The target is a Peptidase M15A C-terminal domain-containing protein from Jonquetella. The site is a helix bearing charged and aromatic side chains, together with the loop that follows it. The binder is an antibody Fv, with its heavy chain (HC) and light chain (LC) each numbered sequentially.

Target sequence: MTLVISDGMSKSAALAVSPACPCCGLDLTAPELDAAVKKLWERVGPLRITSGTRCPSHNRAVGGVPRSRHLRGRAVDVAADSGLLRAICRAAEECGFNQILPYQEKGYVHLGV

Starting antibody: VH: QVQLQESGPGLVAPSQSLSITCTVSGFSLTSYAVNWVRQPPGKGLEWLGMIFGLGNTAYNSALKSRLSISKDNSKSQVFLKMNSLHTDDTARYYCARTENWTMGYWGQGTTLTVSS VL: DIVLTQSPASLSASVGETVTITCRASGNVGTRLAWYQQKQGKSPQLLVYYTFMLEDGVPSRFSGSGSGTQYSLKINSLQPEDFGSYYCQHAGGLSPTFGGGTKLEIK

Predicted complex (target, then binder):
Amino acid sequence: MTLVISDGMSKSAALAVSPACPCCGLDLTAPELDAAVKKLWERVGPLRITSGTRCPSHNRAVGGVPRSRHLRGRAVDVAADSGLLRAICRAAEECGFNQILPYQEKGYVHLGV
Amino acid sequence: QVQLQESGPGLVAPSQSLSITCTVSGFSLTSYAVNWVRQPPGKGLEWLGMIFGLGNTAYNSALKSRLSISKDNSKSQVFLKMNSLHTDDTARYYCARTENWTMGYWGQGTTLTVSS
Amino acid sequence: DIVLTQSPASLSASVGETVTITCRASGNVGTRLAWYQQKQGKSPQLLVYYTFMLEDGVPSRFSGSGSGTQYSLKINSLQPEDFGSYYCQHAGGLSPTFGGGTKLEIK
């Protein structure tokens, strides 16, 4: 489980990281995902993780695909402005993520293991 | 092997500036964050700040106005600067690399004495 | 900022005793609570990360526990090499903070 601490950042910009599903508290965070997120954090600093584990009903509610890695605790969505987002995507390649799906216009990247 | 080594001036007068260097080996500064921690004589540990792989930083809010952390990736060096020194800044200064969100690797530290 | 309050500030114990040191957080720190040992004149060394995970090489007589705002480090069957200072730390954020420390002395 990762936590974003807001020292030197506004609280609204440094959301507390919750890998758990917001609707029911389900948390299936895989060891591989946790390890990759730690490596990414060391490279780029605080991560604004907006989505982690999703239960099936939450996954449907947010428009997730039926085999989403979020359902198995193997993905996170990270929000960032465009410059930081590009840096996150480059760094993620070295951190053990094998699924890197940027949504530049929406300001986030999906990272999966 | 991961190693960190601090070096600094030892003795500095009040109101002057401090510059301490942490030289690292066995890892890349682009891949790991490095922390600065100090310990006044007979007292506990105080986190000062850290620098991440990209070069962005975070600081102890109580000291932020006086601190600057930077690095030179090609030289494997991290720098701590502190302005407007007081006698209360007398301490042993450590650099430490992250491991599992914590500080798994520490230098031996270097002592700074602030005295006229 | 999260404030960590350790108790006791100092503790005297004999070899062979079991001791417990506590760390209370001003807010929820989850599982990212670490413990460090510092022997006289030496650098701190990581003992425990993720609240209960022992760093490699740390004897099994050490154990960490806790959740939310209340955490403990337990040392079973105290050995001569265990005397020194112990610090808890909230890890993994922008503002890592240390507890005030607990000095463990031989009785």

At the start, HC Trp101 lay against target Lys38 and Trp41, while the backbone of HC Gly53 and Leu54 hydrogen-bonded to the target's backbone around Arg43. All structures and mutation effects were inferred from predictions, not measured. Each candidate was built on and compared with the best design so far, the template.

The first candidate, HC Ser31→Tyr and Ala33→Val with LC Ser95→Gln, came out far behind in the prediction. Ser31 had hydrogen-bonded to target Arg43, but the variant could not be placed reliably, leaving the cause unknown.

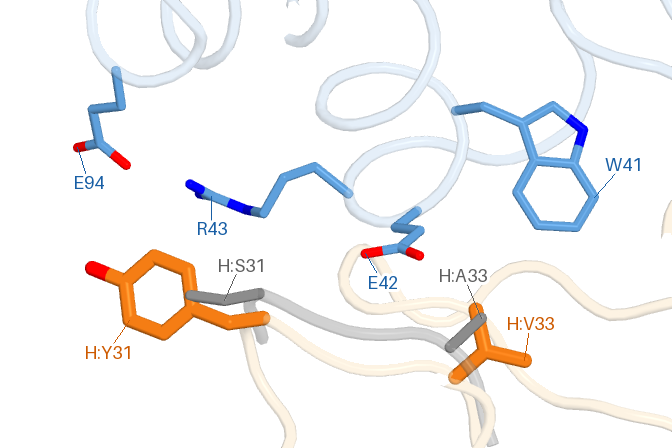
HC Ser31→Tyr and Ala33→Val near target Trp41, Glu42, Arg43 and Glu94, with old side chains gray, new ones orange and target residues blue. Dashes in these pictures mark polar contacts in a single prediction; a bond that most other predictions lack is treated as absent in the text.

HC Asn100→Asp with LC Gly92→Asp left predicted affinity about unchanged. Asp100 only grazed target Lys38 and Glu42, while Asp92 rested against target Leu15. Neither new acid formed a salt bridge.

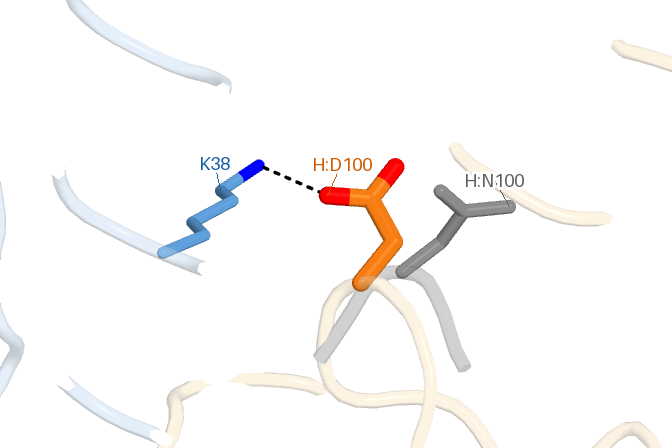
HC Asn100→Asp beside target Lys38.

LC Arg32→Thr was computed to be unfavorable. The antibody shifted, but neither side chain held a steady target contact, so the contacts do not explain the decline.

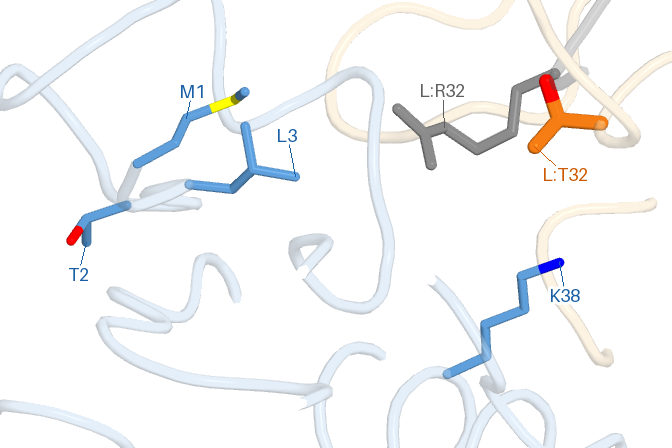
LC Arg32→Thr with target Met1, Thr2, Leu3 and Lys38.

With HC Ser31→Lys and LC Arg32→Glu, the modelled interaction got stronger, and this became the template. Lys31 traded serine's hydrogen bond to target Arg43 for packing against it and a salt bridge to target Glu94. Glu32 formed a salt bridge to target Lys38. These pairings probably outweighed the like charges nearby, target Arg43 for the lysine and Asp34 for the glutamate, though the credit cannot be divided. HC Ala33, Phe52 and Asn100 also gained contact with target Glu42.

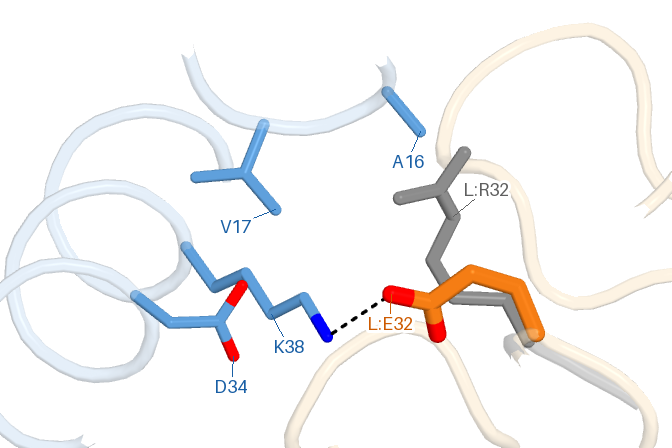
LC Arg32→Glu with target Ala16, Val17, Asp34 and Lys38, the old binder laid onto the new pose.

LC Gly92→Asp, now alone, increased predicted affinity and was carried forward. Where glycine had no steady contact, aspartate lay against target Leu15, perhaps steadying a shifted pose, although HC Phe52 left target Trp41. Its earlier neutral showing may reflect the different template or the accompanying mutation.

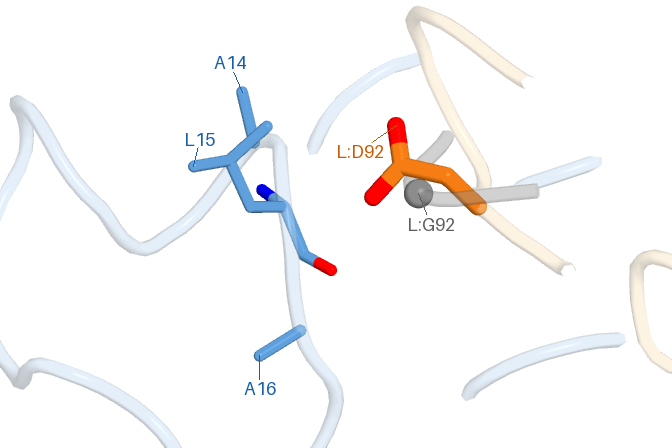
LC Gly92→Asp with target Ala14, Leu15 and Ala16.

HC Asn56→Gln with LC Glu32→Tyr and Leu94→Val was expected to hurt greatly. Gln56 lost asparagine's hydrogen bond to the target Val44 backbone, Tyr32 gave up the Lys38 salt bridge to lie on target Val17, and Val94 moved from target Pro46 to Ala14. Any of these losses could have contributed.

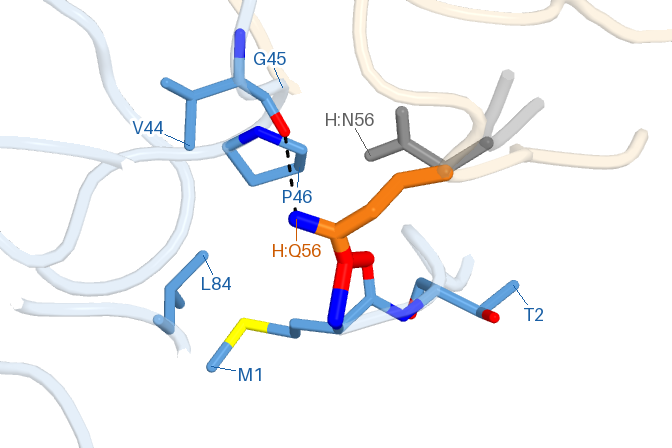
HC Asn56→Gln with target Met1, Thr2, Val44, Gly45, Pro46 and Leu84.

For HC Thr98→Ser with LC Tyr50→Trp and Gly93→Ser, predicted affinity decreased sharply. Ser98 kept little of threonine's packing on target Glu42. Trp50 met target Met1 instead of hydrogen-bonding to Asp34 and Lys38, and Ser93 replaced glycine's backbone hydrogen bond to target Trp41 with packing. HC Trp101 also lost its backbone hydrogen bond to Glu42.

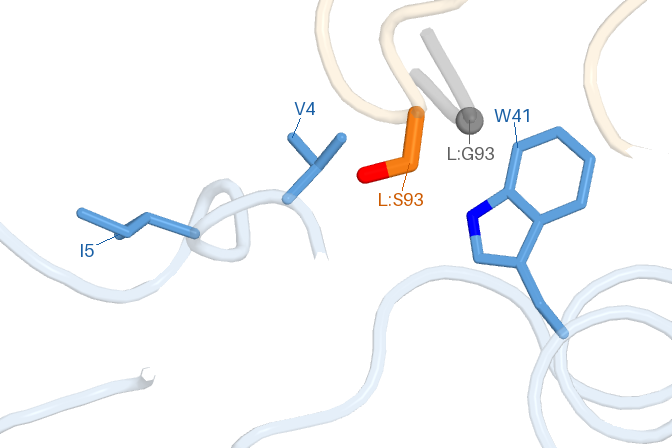
LC Gly93→Ser with target Val4, Ile5 and Trp41.

LC Glu32→Tyr alone came out behind in the prediction. The ring settled on target Ile5, the Lys38 salt bridge vanished, and several HC contacts with target Glu42 were lost. This suggests that the acid helped hold the antibody in register along the helix.

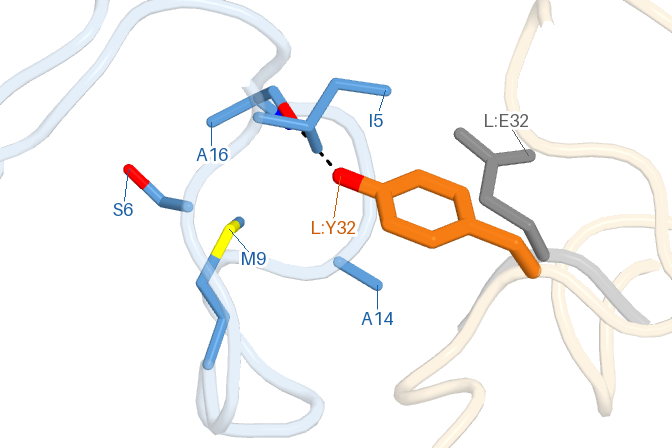
LC Glu32→Tyr with target Ile5, Ser6, Met9, Ala14 and Ala16, the old binder laid onto the new pose.

LC Gly93→Arg made the modelled interaction much weaker. Arginine kept the backbone hydrogen bond to target Trp41 and added a bond to the target Ala16 backbone, yet the pose moved and HC Trp101 lost its bond to target Glu42. Accommodating the side chain apparently cost more than its new contact returned.

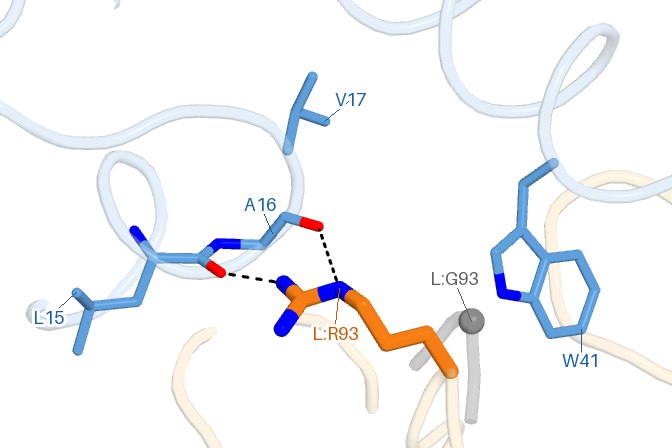
LC Gly93→Arg with target Leu15, Ala16, Val17 and Trp41.

HC Ala33→Val made no clear difference in the prediction. Valine sat against target Glu42 as alanine had, suggesting room for a slightly larger side chain but no reward. The template kept alanine.

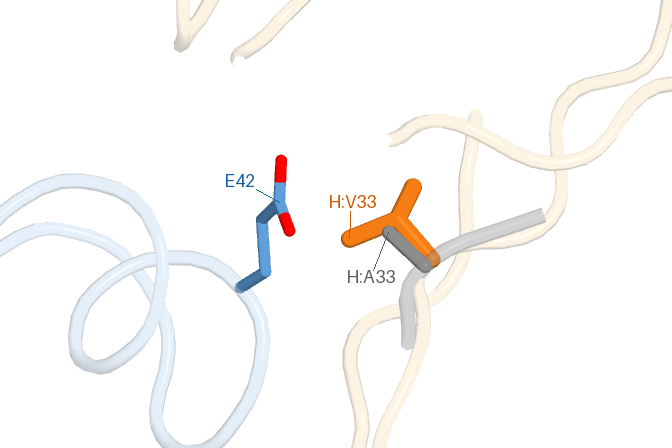
HC Ala33→Val beside target Glu42.

LC Gly93→Thr was computed to be highly unfavorable. Threonine pressed against target Trp41 without glycine's backbone hydrogen bond, and HC Ala33 and Trp101 lost interactions with target Glu42. As with arginine, a side chain here seemed to disturb the fit well beyond its own loop.

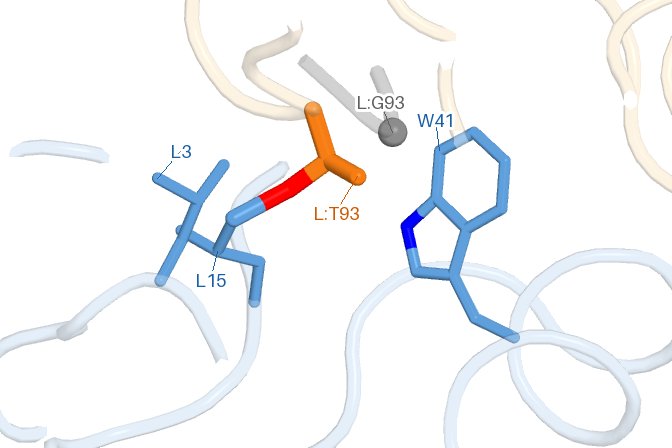
LC Gly93→Thr with target Leu3, Leu15 and Trp41.

HC Phe52→Tyr and Asn56→Pro with LC Tyr50→Gln came out ahead in the prediction and became the template. Tyr52 kept phenylalanine's contacts with target Glu42, Gly45 and Pro46 and also reached Trp41. Pro56 gave up the hydrogen bond to target Val44, and Gln50 bonded to target Asp34 but no longer Lys38. Better packing, including HC Trp101 against Glu42, may have outweighed the lost bonds, but no mutation was tested separately.

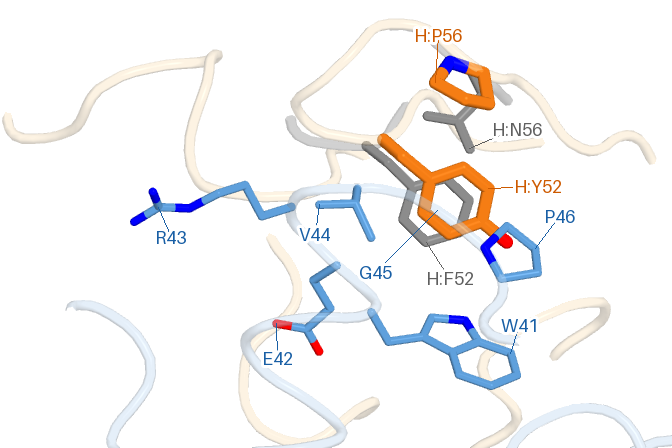
HC Phe52→Tyr and Asn56→Pro with target Trp41 through Pro46.

After HC Gly53→Asn, predicted affinity fell steeply. The backbone hydrogen bonds to target Glu42 and Arg43 survived, and asparagine added bonding and packing with Arg43. However, HC Lys31 lost its packing on Arg43, and HC Ala33 on Glu42. The side chain may have crowded its neighbors or strained a turn suited to glycine.

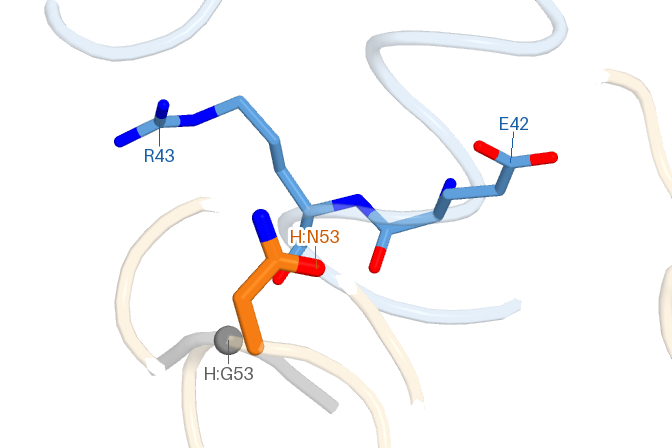
HC Gly53→Asn with target Glu42 and Arg43.

HC Thr30→Met with Leu54→Ala was computed to be roughly neutral and was not kept. Position 30 remained at the fringe of target Arg43. Ala54 preserved both the backbone bond to Arg43 and the contact with target Val44, so leucine's bulk appeared dispensable.

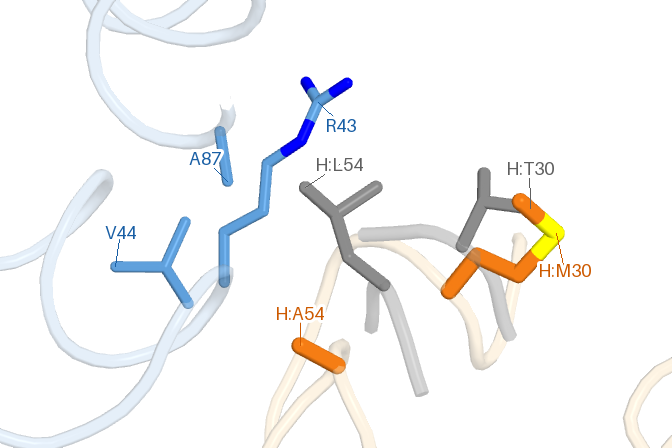
HC Thr30→Met and Leu54→Ala with target Arg43, Val44 and Ala87.

HC Tyr52→Met and Gly53→Asp with LC Glu32→Tyr fell far behind in the prediction. No dependable pose emerged. The mutations removed the ring over target Gly45 and Pro46, the glycine beside target Arg43 and the acid facing target Lys38, and their effects cannot be separated.

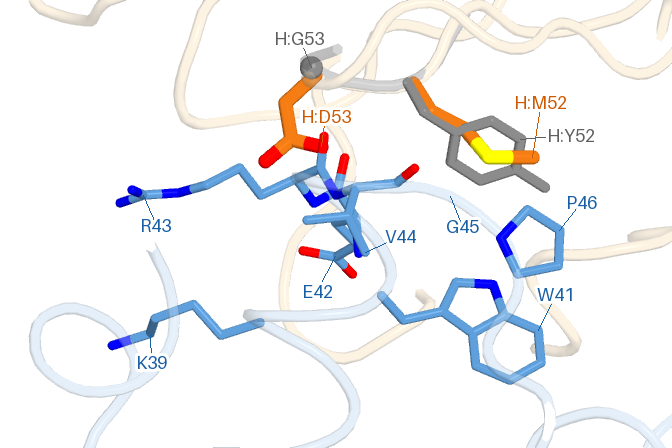
HC Tyr52→Met and Gly53→Asp with target Lys39 and Trp41 through Pro46, the variant laid onto the earlier design's pose.

LC Glu32→Asp with Gly93→Leu was expected to hurt badly. Asp32 retained the salt bridge to target Lys38. Leu93 lost the backbone bond to target Trp41 and lay against Trp41 and Glu42, both of which HC Tyr52 left. Given the other substitutions at 93, leucine was the likelier cause.

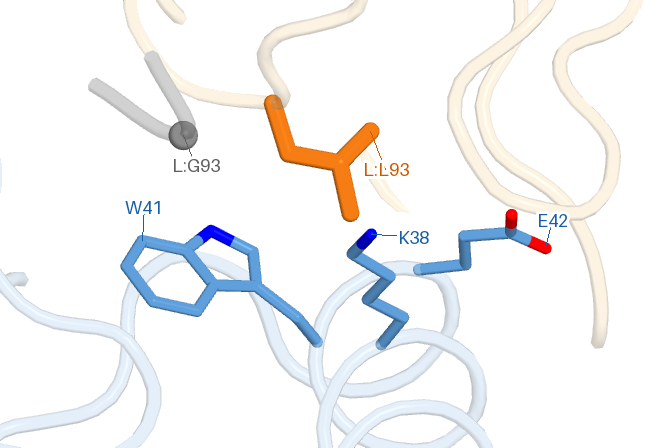
LC Gly93→Leu with target Lys38, Trp41 and Glu42.

With HC Tyr32→Arg and Ala33→Tyr, the modelled interaction weakened greatly. Arg32 turned a glancing contact with target Glu42 into a salt bridge, but sat near the like charge of target Lys39. Tyr33 still touched Glu42, while HC Thr98 lost that contact and HC Trp101 left target Ala16. Repulsion, added bulk or both may have been responsible.

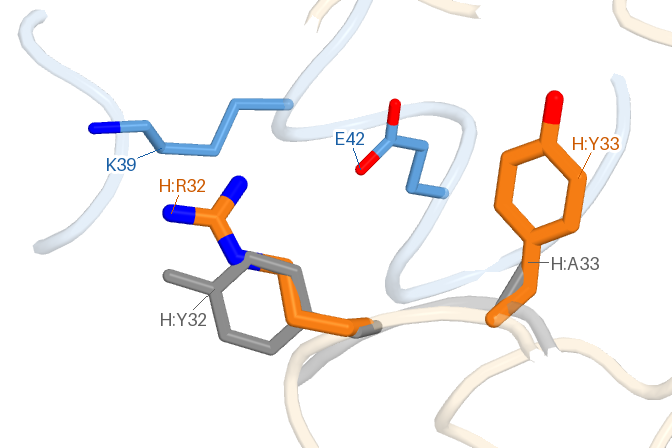
HC Tyr32→Arg and Ala33→Tyr with target Lys39 and Glu42.

The best design carried HC Ser31→Lys, Phe52→Tyr and Asn56→Pro, and LC Arg32→Glu, Tyr50→Gln and Gly92→Asp. It came out far ahead of the start in the prediction, with a confidently modelled interface.

Final antibody: VH: QVQLQESGPGLVAPSQSLSITCTVSGFSLTKYAVNWVRQPPGKGLEWLGMIYGLGPTAYNSALKSRLSISKDNSKSQVFLKMNSLHTDDTARYYCARTENWTMGYWGQGTTLTVSS VL: DIVLTQSPASLSASVGETVTITCRASGNVGTELAWYQQKQGKSPQLLVYQTFMLEDGVPSRFSGSGSGTQYSLKINSLQPEDFGSYYCQHADGLSPTFGGGTKLEIK

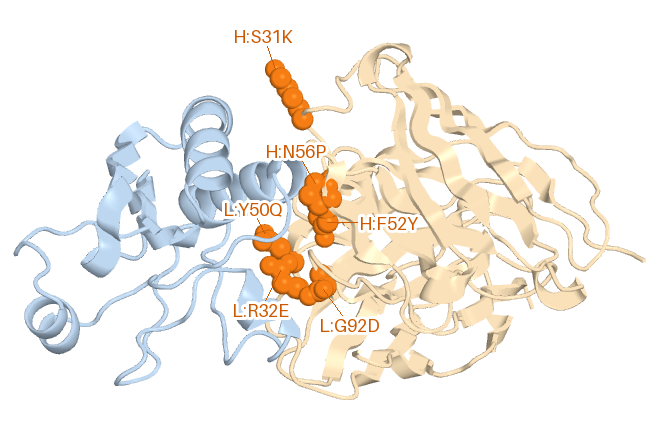
The final complex, target pale blue and binder pale orange, with side chains that differ from the start as orange spheres.

For this target, the predictions favor a close fit around Trp41 and Glu42, supplied by aromatic rings at HC 52 and 101, a small residue at HC 33, and LC Leu94 against target Trp41 and Pro46. They favor complementary charges on either side: lysine at HC 31 for target Glu94, and glutamate at LC 32 for target Lys38. The best design also offered target Asp34 a polar partner at LC 50. Aspartate at LC 92 was predicted to help, although its contact with target Leu15 was not evident in the final model.

Above all, the predictions favor glycine at HC 53 and LC 93, where the antibody's backbone bonds directly to the target. HC 54 also bonds through its backbone but appears tolerant of a smaller side chain. The changes to avoid are side chains at either glycine, tyrosine in place of the LC 32 acid, and larger residues at HC 32 and 33 together. A new contact was a poor guide to predicted affinity when it came at the expense of the fit around target Glu42.